# Nanobody substitutions against a Thorarchaeota profilin

The starting design is a 125-residue nanobody (VHH) that sits against profilin from a Thorarchaeota archaeon, mainly through its CDR2 and CDR3 loops. All structures and changes in binding described here come from computation, not from measurement.

Target sequence: MESAIDNAWKALYFNNSKFQAFAVSAGSKIIWQTSNWNLVNGIEEIDHSMRSGADISLDGTEYGTVIREKHRYAGTAPDGKGHLLMAQIVGDTWVIAWVEESAIPALALVDLEMAAIGLKGAV

Starting binder sequence: EVQLQASGGGFVQPGGSLRLSCAASGYTLSSYDMGWFRQAPGKEREFVSAIFRINGGGTYYADSVKGRFTISRDNSKNTVYLQMNSLRAEDTATYYCAPFMPTPTYDFDDYVLYWGQGTQVTVSS

Backbone model:
Amino acid sequence: MESAIDNAWKALYFNNSKFQAFAVSAGSKIIWQTSNWNLVNGIEEIDHSMRSGADISLDGTEYGTVIREKHRYAGTAPDGKGHLLMAQIVGDTWVIAWVEESAIPALALVDLEMAAIGLKGAV
Amino acid sequence: EVQLQASGGGFVQPGGSLRLSCAASGYTLSSYDMGWFRQAPGKEREFVSAIFRINGGGTYYADSVKGRFTISRDNSKNTVYLQMNSLRAEDTATYYCAPFMPTPTYDFDDYVLYWGQGTQVTVSS
């Protein structure tokens, strides 16, 4: 599990270094995250916002929804504070990532979705 | 070509202070997680401090320097700093700044993308 997630993150980062933080959640729990990004205290609010349709707020940054679908999400923060991306792996497991402001959210989301597909058998 | 240069080292007595600077050419430091590392003679290079790029990521310190050292960055000057207070003899080392890949652990020295030139800090009576 951790080895597969580590490999997926390395592949994602070196394919598109605009990705600067990465996490995997299962339900309301973070099961893996980069140490530069602590989502443990925010994951329940993220899950709640995904179900309610509200914009996601994380660490004082509000992400305006750009894409919200059953299996994927993209939100953009103002003032160059980047984008929050999510893609479903399977069931209640998700990859969650942050990308820098210069990324195009819809295009970066495709890269994240490819990482999610690669993890389907591993989580 | 990317060039990283740590500067601001020197000789200082125990209890003293120094401020190190990390500057780069051909490289935007604000685009990366940045760290300070040090190597004493005859020892392996070790992690000192990190400052994370992502908003809310904050800073992280090795236990040996926590409370005495402060990492900061000034994106307008493309510069990262290390303020070192209450210096001790065991802080004597060559200090390096380096970008690193985001990692699930705190073994940041294993994830350094490239190394630059260091600056010597000597703490002695």
């Amino acid at each position: 599990m951790e080895s597969a997630i580590d490999n997926a993150w390395k592949a994602l980062y070196f394919n598109n270094s605009k990705f600067q933080a990465f996490a995997v959640s299962a339900g309301s729990k973070i099961i893996w995250q980069t140490s530069n990004w602590n989502l443990v205290n925010g994951i329940e609010e993220i899950d709640h916002s995904m179900r309610s349709g509200a914009d996601i707020s994380l660490d004082g940054t509000e992400y305006g929804t750009v894409i919200r679908e059953k299996h994927r999400y993209a939100g953009t923060a103002p003032d160059g504070k980047g984008h929050l991306l999510m893609a479903q792996i399977v069931g209640d497991t998700w990859v969650i990532a942050w990308v820098e402001e210069s990324a195009i959210p819809a295009l970066a989301l495709v890269d994240l979705e490819m990482a999610a597909i690669g993890l389907k058998g591993a989580v | 070509e990317v060039q990283l240069q740590a500067s601001g080292g020197g000789f200082v007595q125990p209890g003293g202070s120094l401020r190190l600077s990390c500057a780069a050419s051909g490289y935007t430091l604000s685009s990366y997680d940045m760290g300070w590392f040090r190597q004493a003679p005859g020892k392996e290079r070790e992690f000192v401090s990190a400052i994370f790029r992502i908003n809310g990521g904050g800073t992280y310190y090795a236990d040996s320097v926590k409370g005495r050292f402060t990492i900061s960055r000034d994106n307008s000057k493309n510069t990262v700093y290390l303020q070192m207070n209450s210096l001790r003899a065991e802080d004597t080392a060559t200090y390096y700044c380096a970008p690193f890949m985001p990692t699930p652990t705190y073994d940041f020295d294993d994830y350094v993308l490239y190394w630059g030139q260091g600056t010597q800090v000597t703490v002695s009576s």

Residues are numbered sequentially along each chain, not by an antibody scheme. In the binder's CDR3, M101 lies against the target's helical residues W9, K10, Y13 and F14, and P102 packs beside it. The stretch from T103 to Y106 runs along the target's W32 and S35. In CDR2, F52 rests on the target's N36, R53 reaches its E100 and E101, I54 meets its N36, W37 and W98, and N55 hydrogen-bonds to its T61. D33 in CDR1 hydrogen-bonds to the target's N36.

Each variant is built on the best design so far, called the parent, and compared with it. Substitutions are always on the binder.

## 1. S31G

S31, in CDR1, only grazes the target's Q20. Adding S31G to the binder should make binding no different, and the parent stays.

Glycine keeps the same marginal contact. The serine hydroxyl appears to contribute little at this edge of the interface.

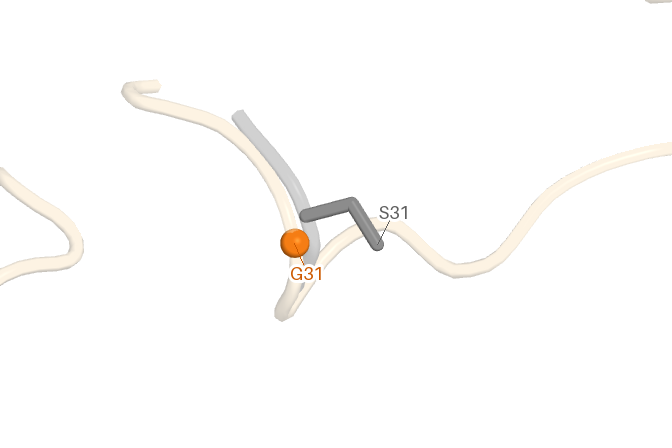
S31G, with no target residue near enough to draw; close-ups show the old side chain in gray, the new one in orange and target residues in blue. Dashes in these pictures mark polar contacts in a single prediction; the text goes by what most predictions agree on, which may be fewer bonds.

## 2. S31N/T103E

S31 brushes the target's Q20, while T103 in CDR3 hydrogen-bonds through its backbone to the target's S35. The S31N/T103E pair greatly reduces predicted affinity for the target and is dropped.

N31 remains peripheral, and E103 keeps the backbone bonds and adds a hydrogen bond to S35. Elsewhere, the binder's Y111 reaches the target's D6 and K10, but T105 loses its bond to S35 and R53 its salt bridge to E101. A long, charged side chain may disturb this closely fitted part of CDR3, although neither substitution is tried alone.

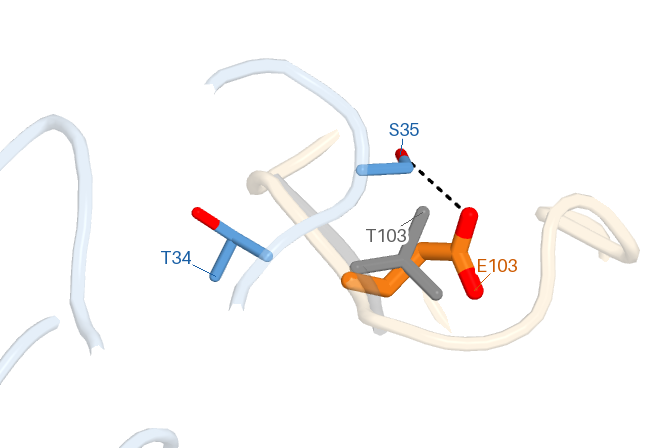
T103E, shown with the target's T34 and S35.

## 3. F52Y

F52, in CDR2, rests against the target's N36. If F52Y is tested, it should come out behind the parent, so phenylalanine is kept.

Tyrosine still packs against N36 and gains a hydrogen bond to the target's S35. However, the binder's T105 loses its backbone bond to that serine, and R53 loses its salt bridge to the target's E101. The added hydroxyl may compete with CDR3 for S35, in which case the new bond comes at the expense of an existing one.

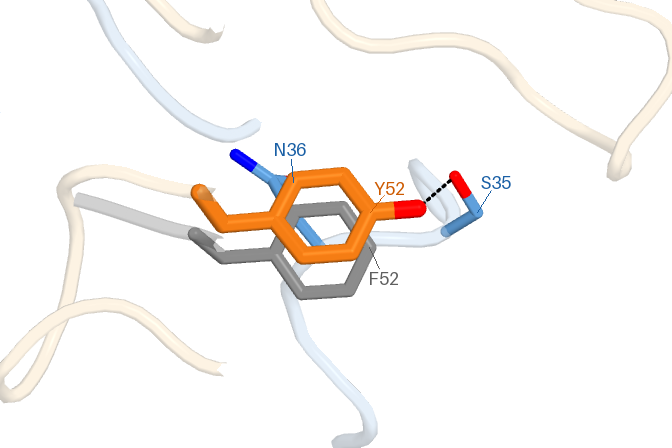
F52Y, shown with the target's S35 and N36.

## 4. N55G

N55, in CDR2, hydrogen-bonds to the target's T61. With N55G on the binder, predicted binding is flat against the parent, which is retained.

Glycine makes no lasting contact, while the binder's P102 picks up packing against the target's N36. The bond to T61 seems dispensable here, perhaps because water can satisfy the same polar groups about as well.

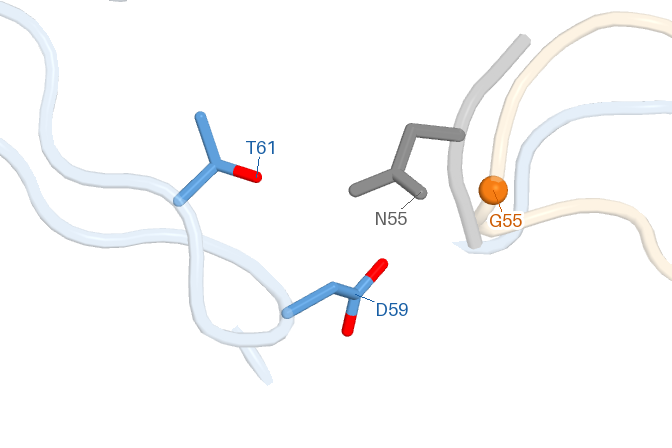
N55G, shown with the target's D59 and T61.

## 5. G56Y/Y106D

G56 in CDR2 has no steady contact with the target, and Y106 in CDR3 lies against the target's S35. Following G56Y/Y106D, the binder is expected to bind much less tightly, and neither substitution is kept.

Y56 reaches the target's D59, but D106 loses contact and the binder's T105 gives up its backbone bond to S35. Replacing glycine could restrict the CDR2 turn, and aspartate could unsettle CDR3. This variant cannot separate the two possibilities.

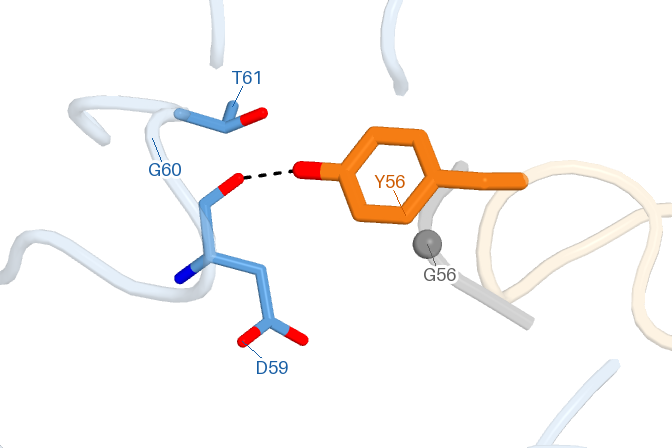
G56Y, shown with the target's D59, G60 and T61.

## 6. M101T

M101, in CDR3, packs against the target's W9, K10, Y13 and F14. M101T yields a binder predicted to grip the target far less firmly than the parent does, so methionine stays.

No reliable bound arrangement emerges for this variant. Methionine is long, flexible and nonpolar, which suits a largely aromatic helical surface. Short, branched, polar threonine probably cannot fill the same space, leaving CDR3 without an anchor.

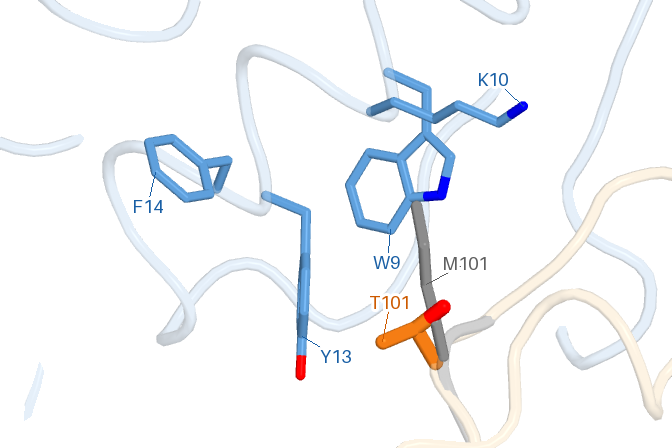
M101T, shown with the target's W9, K10, Y13 and F14.

## 7. R53G

R53, in CDR2, packs against the target's Q20 and W98 and forms salt bridges with its E100 and E101. Adding R53G should make binding tighter, and this variant becomes the parent.

Glycine has no steady contact of its own, but the binder's Y32 now packs against Q20. The contacts alone do not explain the gain. The arginine may have crowded its neighbors, or cost more to immobilize and strip of water than its salt bridges repaid.

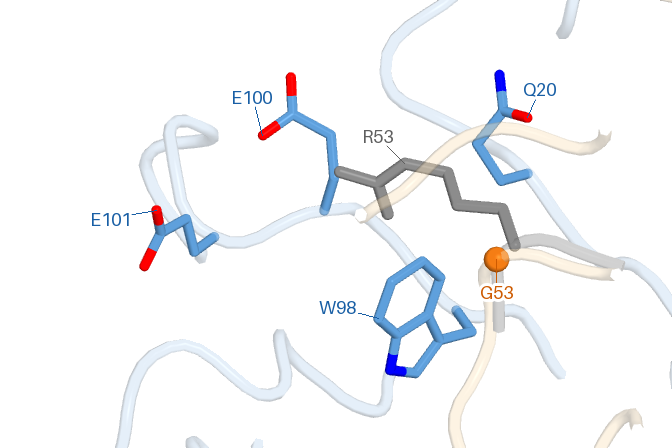
R53G, shown with the target's Q20, W98, E100 and E101.

## 8. I54Y/F108Y

I54 in CDR2 sits against the target's W37 and W98, and F108 in CDR3 just reaches the target's S35. The I54Y/F108Y pair enhances predicted affinity, and both substitutions join R53G in the parent.

Y54 keeps the tryptophan contacts and also packs against and hydrogen-bonds to the target's D59. Y108 hydrogen-bonds to S35. The binder's D33 gains a backbone bond to the target's Q20, while M101 loses its contact with W9. Both tyrosines plausibly help by combining a nonpolar ring with a hydroxyl that finds a partner, but their individual shares are unknown.

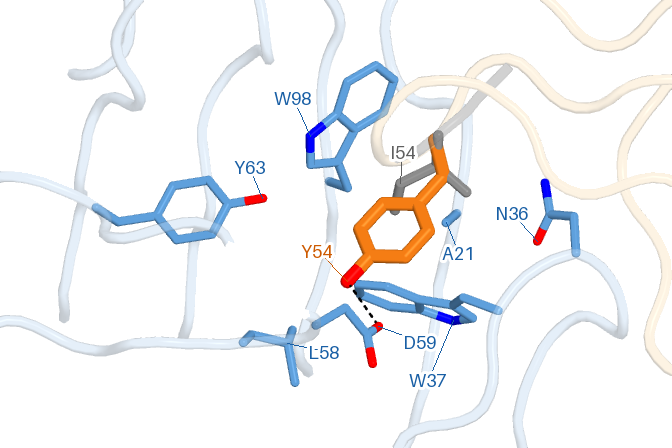
I54Y, shown with target residues including W37, D59 and W98.

## 9. Y54D/N55D

Y54 lies against the target's W37, D59 and W98, and N55 hydrogen-bonds to the target's T61 and the backbone of D59. If Y54D/N55D is tested, it should come out far behind the parent, so it is set aside.

The variant has no dependable modelled position on the target. It removes the ring from the tryptophans and brings negative charges near D59, so lost packing and repulsion are both likely causes.

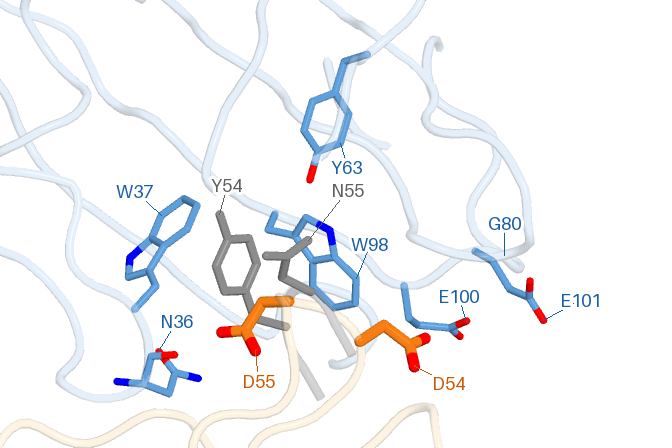
Y54D/N55D laid onto the parent's pose, with target residues including W37, W98, E100 and E101.

## 10. N55R/T103G

N55 bonds to the target's D59 backbone and T61, and T103 makes backbone bonds with the target's S35. With N55R/T103G on the binder, predicted binding is sharply down, and the parent is unchanged.

R55 packs against the target's W37 in place of the former hydrogen bonds, while G103 preserves the bonds to S35. In CDR1, S31 and Y32 lose their contacts with the target's E100, and Y32 also leaves Q20. Arginine's bulk may shift the binder, or glycine may loosen CDR3. Both variants that replace T103 fare poorly, but each carries another substitution.

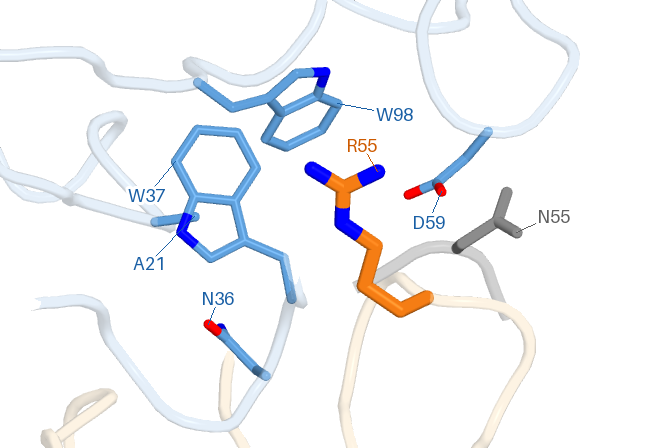
N55R, with the parent laid onto the new pose and target residues including W37, D59 and W98.

## 11. T105D

T105, in CDR3, makes a backbone hydrogen bond to the target's S35. Following T105D, the binder should bind about as tightly as the parent, and the substitution is not adopted.

Aspartate keeps the same bond. Because the contact uses the main chain, the side chain probably has some freedom to vary.

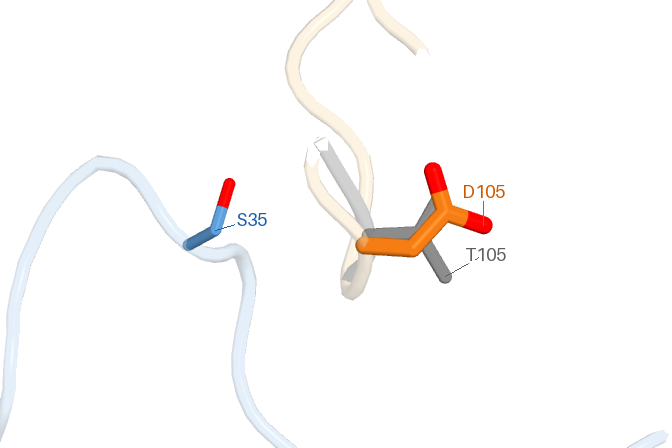
T105D, shown with the target's S35.

## 12. F52M

F52 still rests on the target's N36. F52M yields a binder expected to grip the target much less firmly than the parent, so F52 remains.

Methionine also touches N36, and the binder's M101 regains the target's W9, but Y32 loses its contacts with the target's Q20 and E100. Taken with F52Y, this suggests that the site favors a rigid, flat ring with no polar tip, which may help position the surrounding loops.

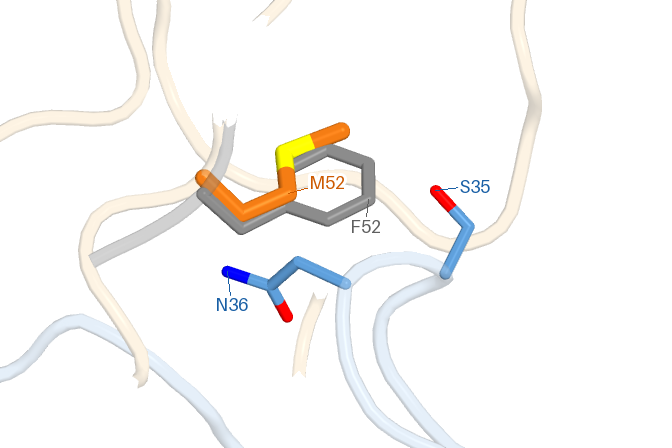
F52M, shown with the target's S35 and N36.

## 13. Y106R

Y106, in CDR3, packs against the target's S35. Adding Y106R should leave binding essentially the same, and the parent stands.

Arginine makes only glancing contact with S35, and the binder's D33 loses its backbone bond to the target's Q20. The ring at 106 thus seems unnecessary. The loss with G56Y/Y106D more likely reflects the aspartate itself or the change at 56.

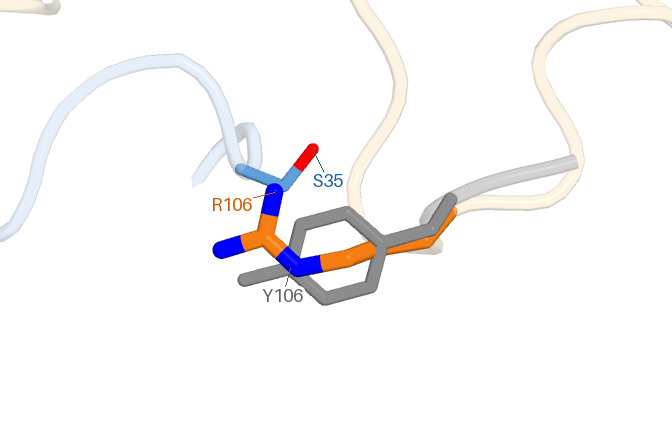
Y106R, shown with the target's S35.

## 14. S31Y/P104E

In this parent, S31 touches the target's E100, and P104 in CDR3 packs against the target's W32. The S31Y/P104E pair is neutral with respect to predicted affinity and is not carried forward.

Y31 spreads over the target's E100, E101 and S102 and hydrogen-bonds to E101. E104 keeps the packing against W32 and adds a hydrogen bond to it. Meanwhile, the binder's Y32 loses E100, so the gains may be offset. The two substitutions could also have opposing effects.

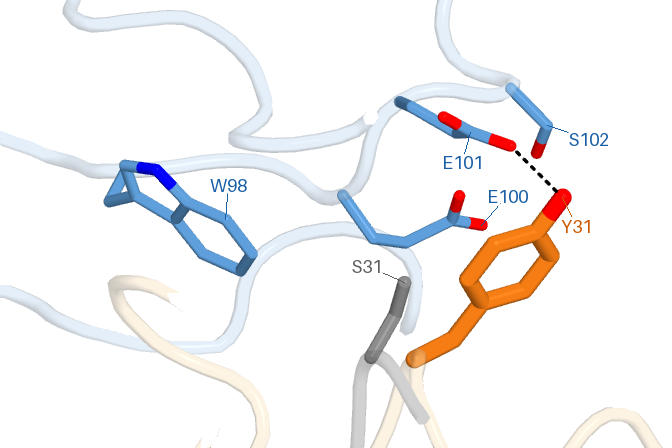
S31Y, shown with the target's W98, E100, E101 and S102.

## 15. Y32R

Y32, in CDR1, packs against the target's Q20 and E100 and hydrogen-bonds to E100. If Y32R is tested, it should come out ahead of the parent, and it is adopted.

Arginine keeps the Q20 packing and forms a salt bridge with E100. The binder's S31 gains the target's W98 and M101 regains W9, though D33 loses its backbone bond to Q20. Charge pairing probably contributes. Since removing R53 also helped, the position from which an arginine approaches E100 seems to matter.

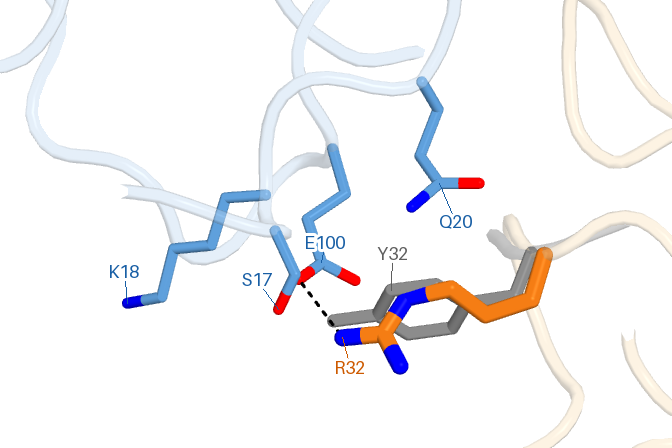
Y32R, shown with the target's S17, K18, Q20 and E100.

## The final design

The best design is Y32R/R53G/I54Y/F108Y. It is predicted to bind far better than the starting design, and its interface is modelled with confidence.

Final binder sequence: EVQLQASGGGFVQPGGSLRLSCAASGYTLSSRDMGWFRQAPGKEREFVSAIFGYNGGGTYYADSVKGRFTISRDNSKNTVYLQMNSLRAEDTATYYCAPFMPTPTYDYDDYVLYWGQGTQVTVSS

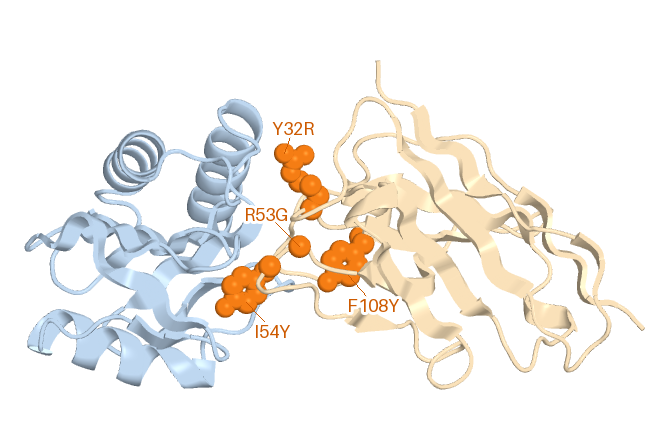
The final complex, with the target in pale blue, the binder in pale orange and the side chains that differ from the start as orange spheres.

## What this target wants from a binder

The predictions favor a long nonpolar side chain at binder position 101, set against the target's W9, K10, Y13 and F14, with P102 alongside. They favor phenylalanine at 52 over the target's N36, glycine at 53, and arginine at 32 facing its E100. Tyrosines at 54 and 108 are favored as a pair, the first covering the target's W37 and W98 and bonding to D59, the second bonding to S35.

The backbone bonds from binder positions 103 and 105 to the target's S35 look worth preserving, and T103 and G56 are the cautious choices, although neither is varied alone. There appears to be latitude at 31, 105 and 106, and glycine is tolerated at 55 in the starting design.

The predictions argue against a short polar residue at 101, tyrosine or methionine at 52, and paired aspartates at 54 and 55. They also caution against adding contacts for their own sake, since several variants gain a hydrogen bond, lose contacts nearby and come out no better or worse.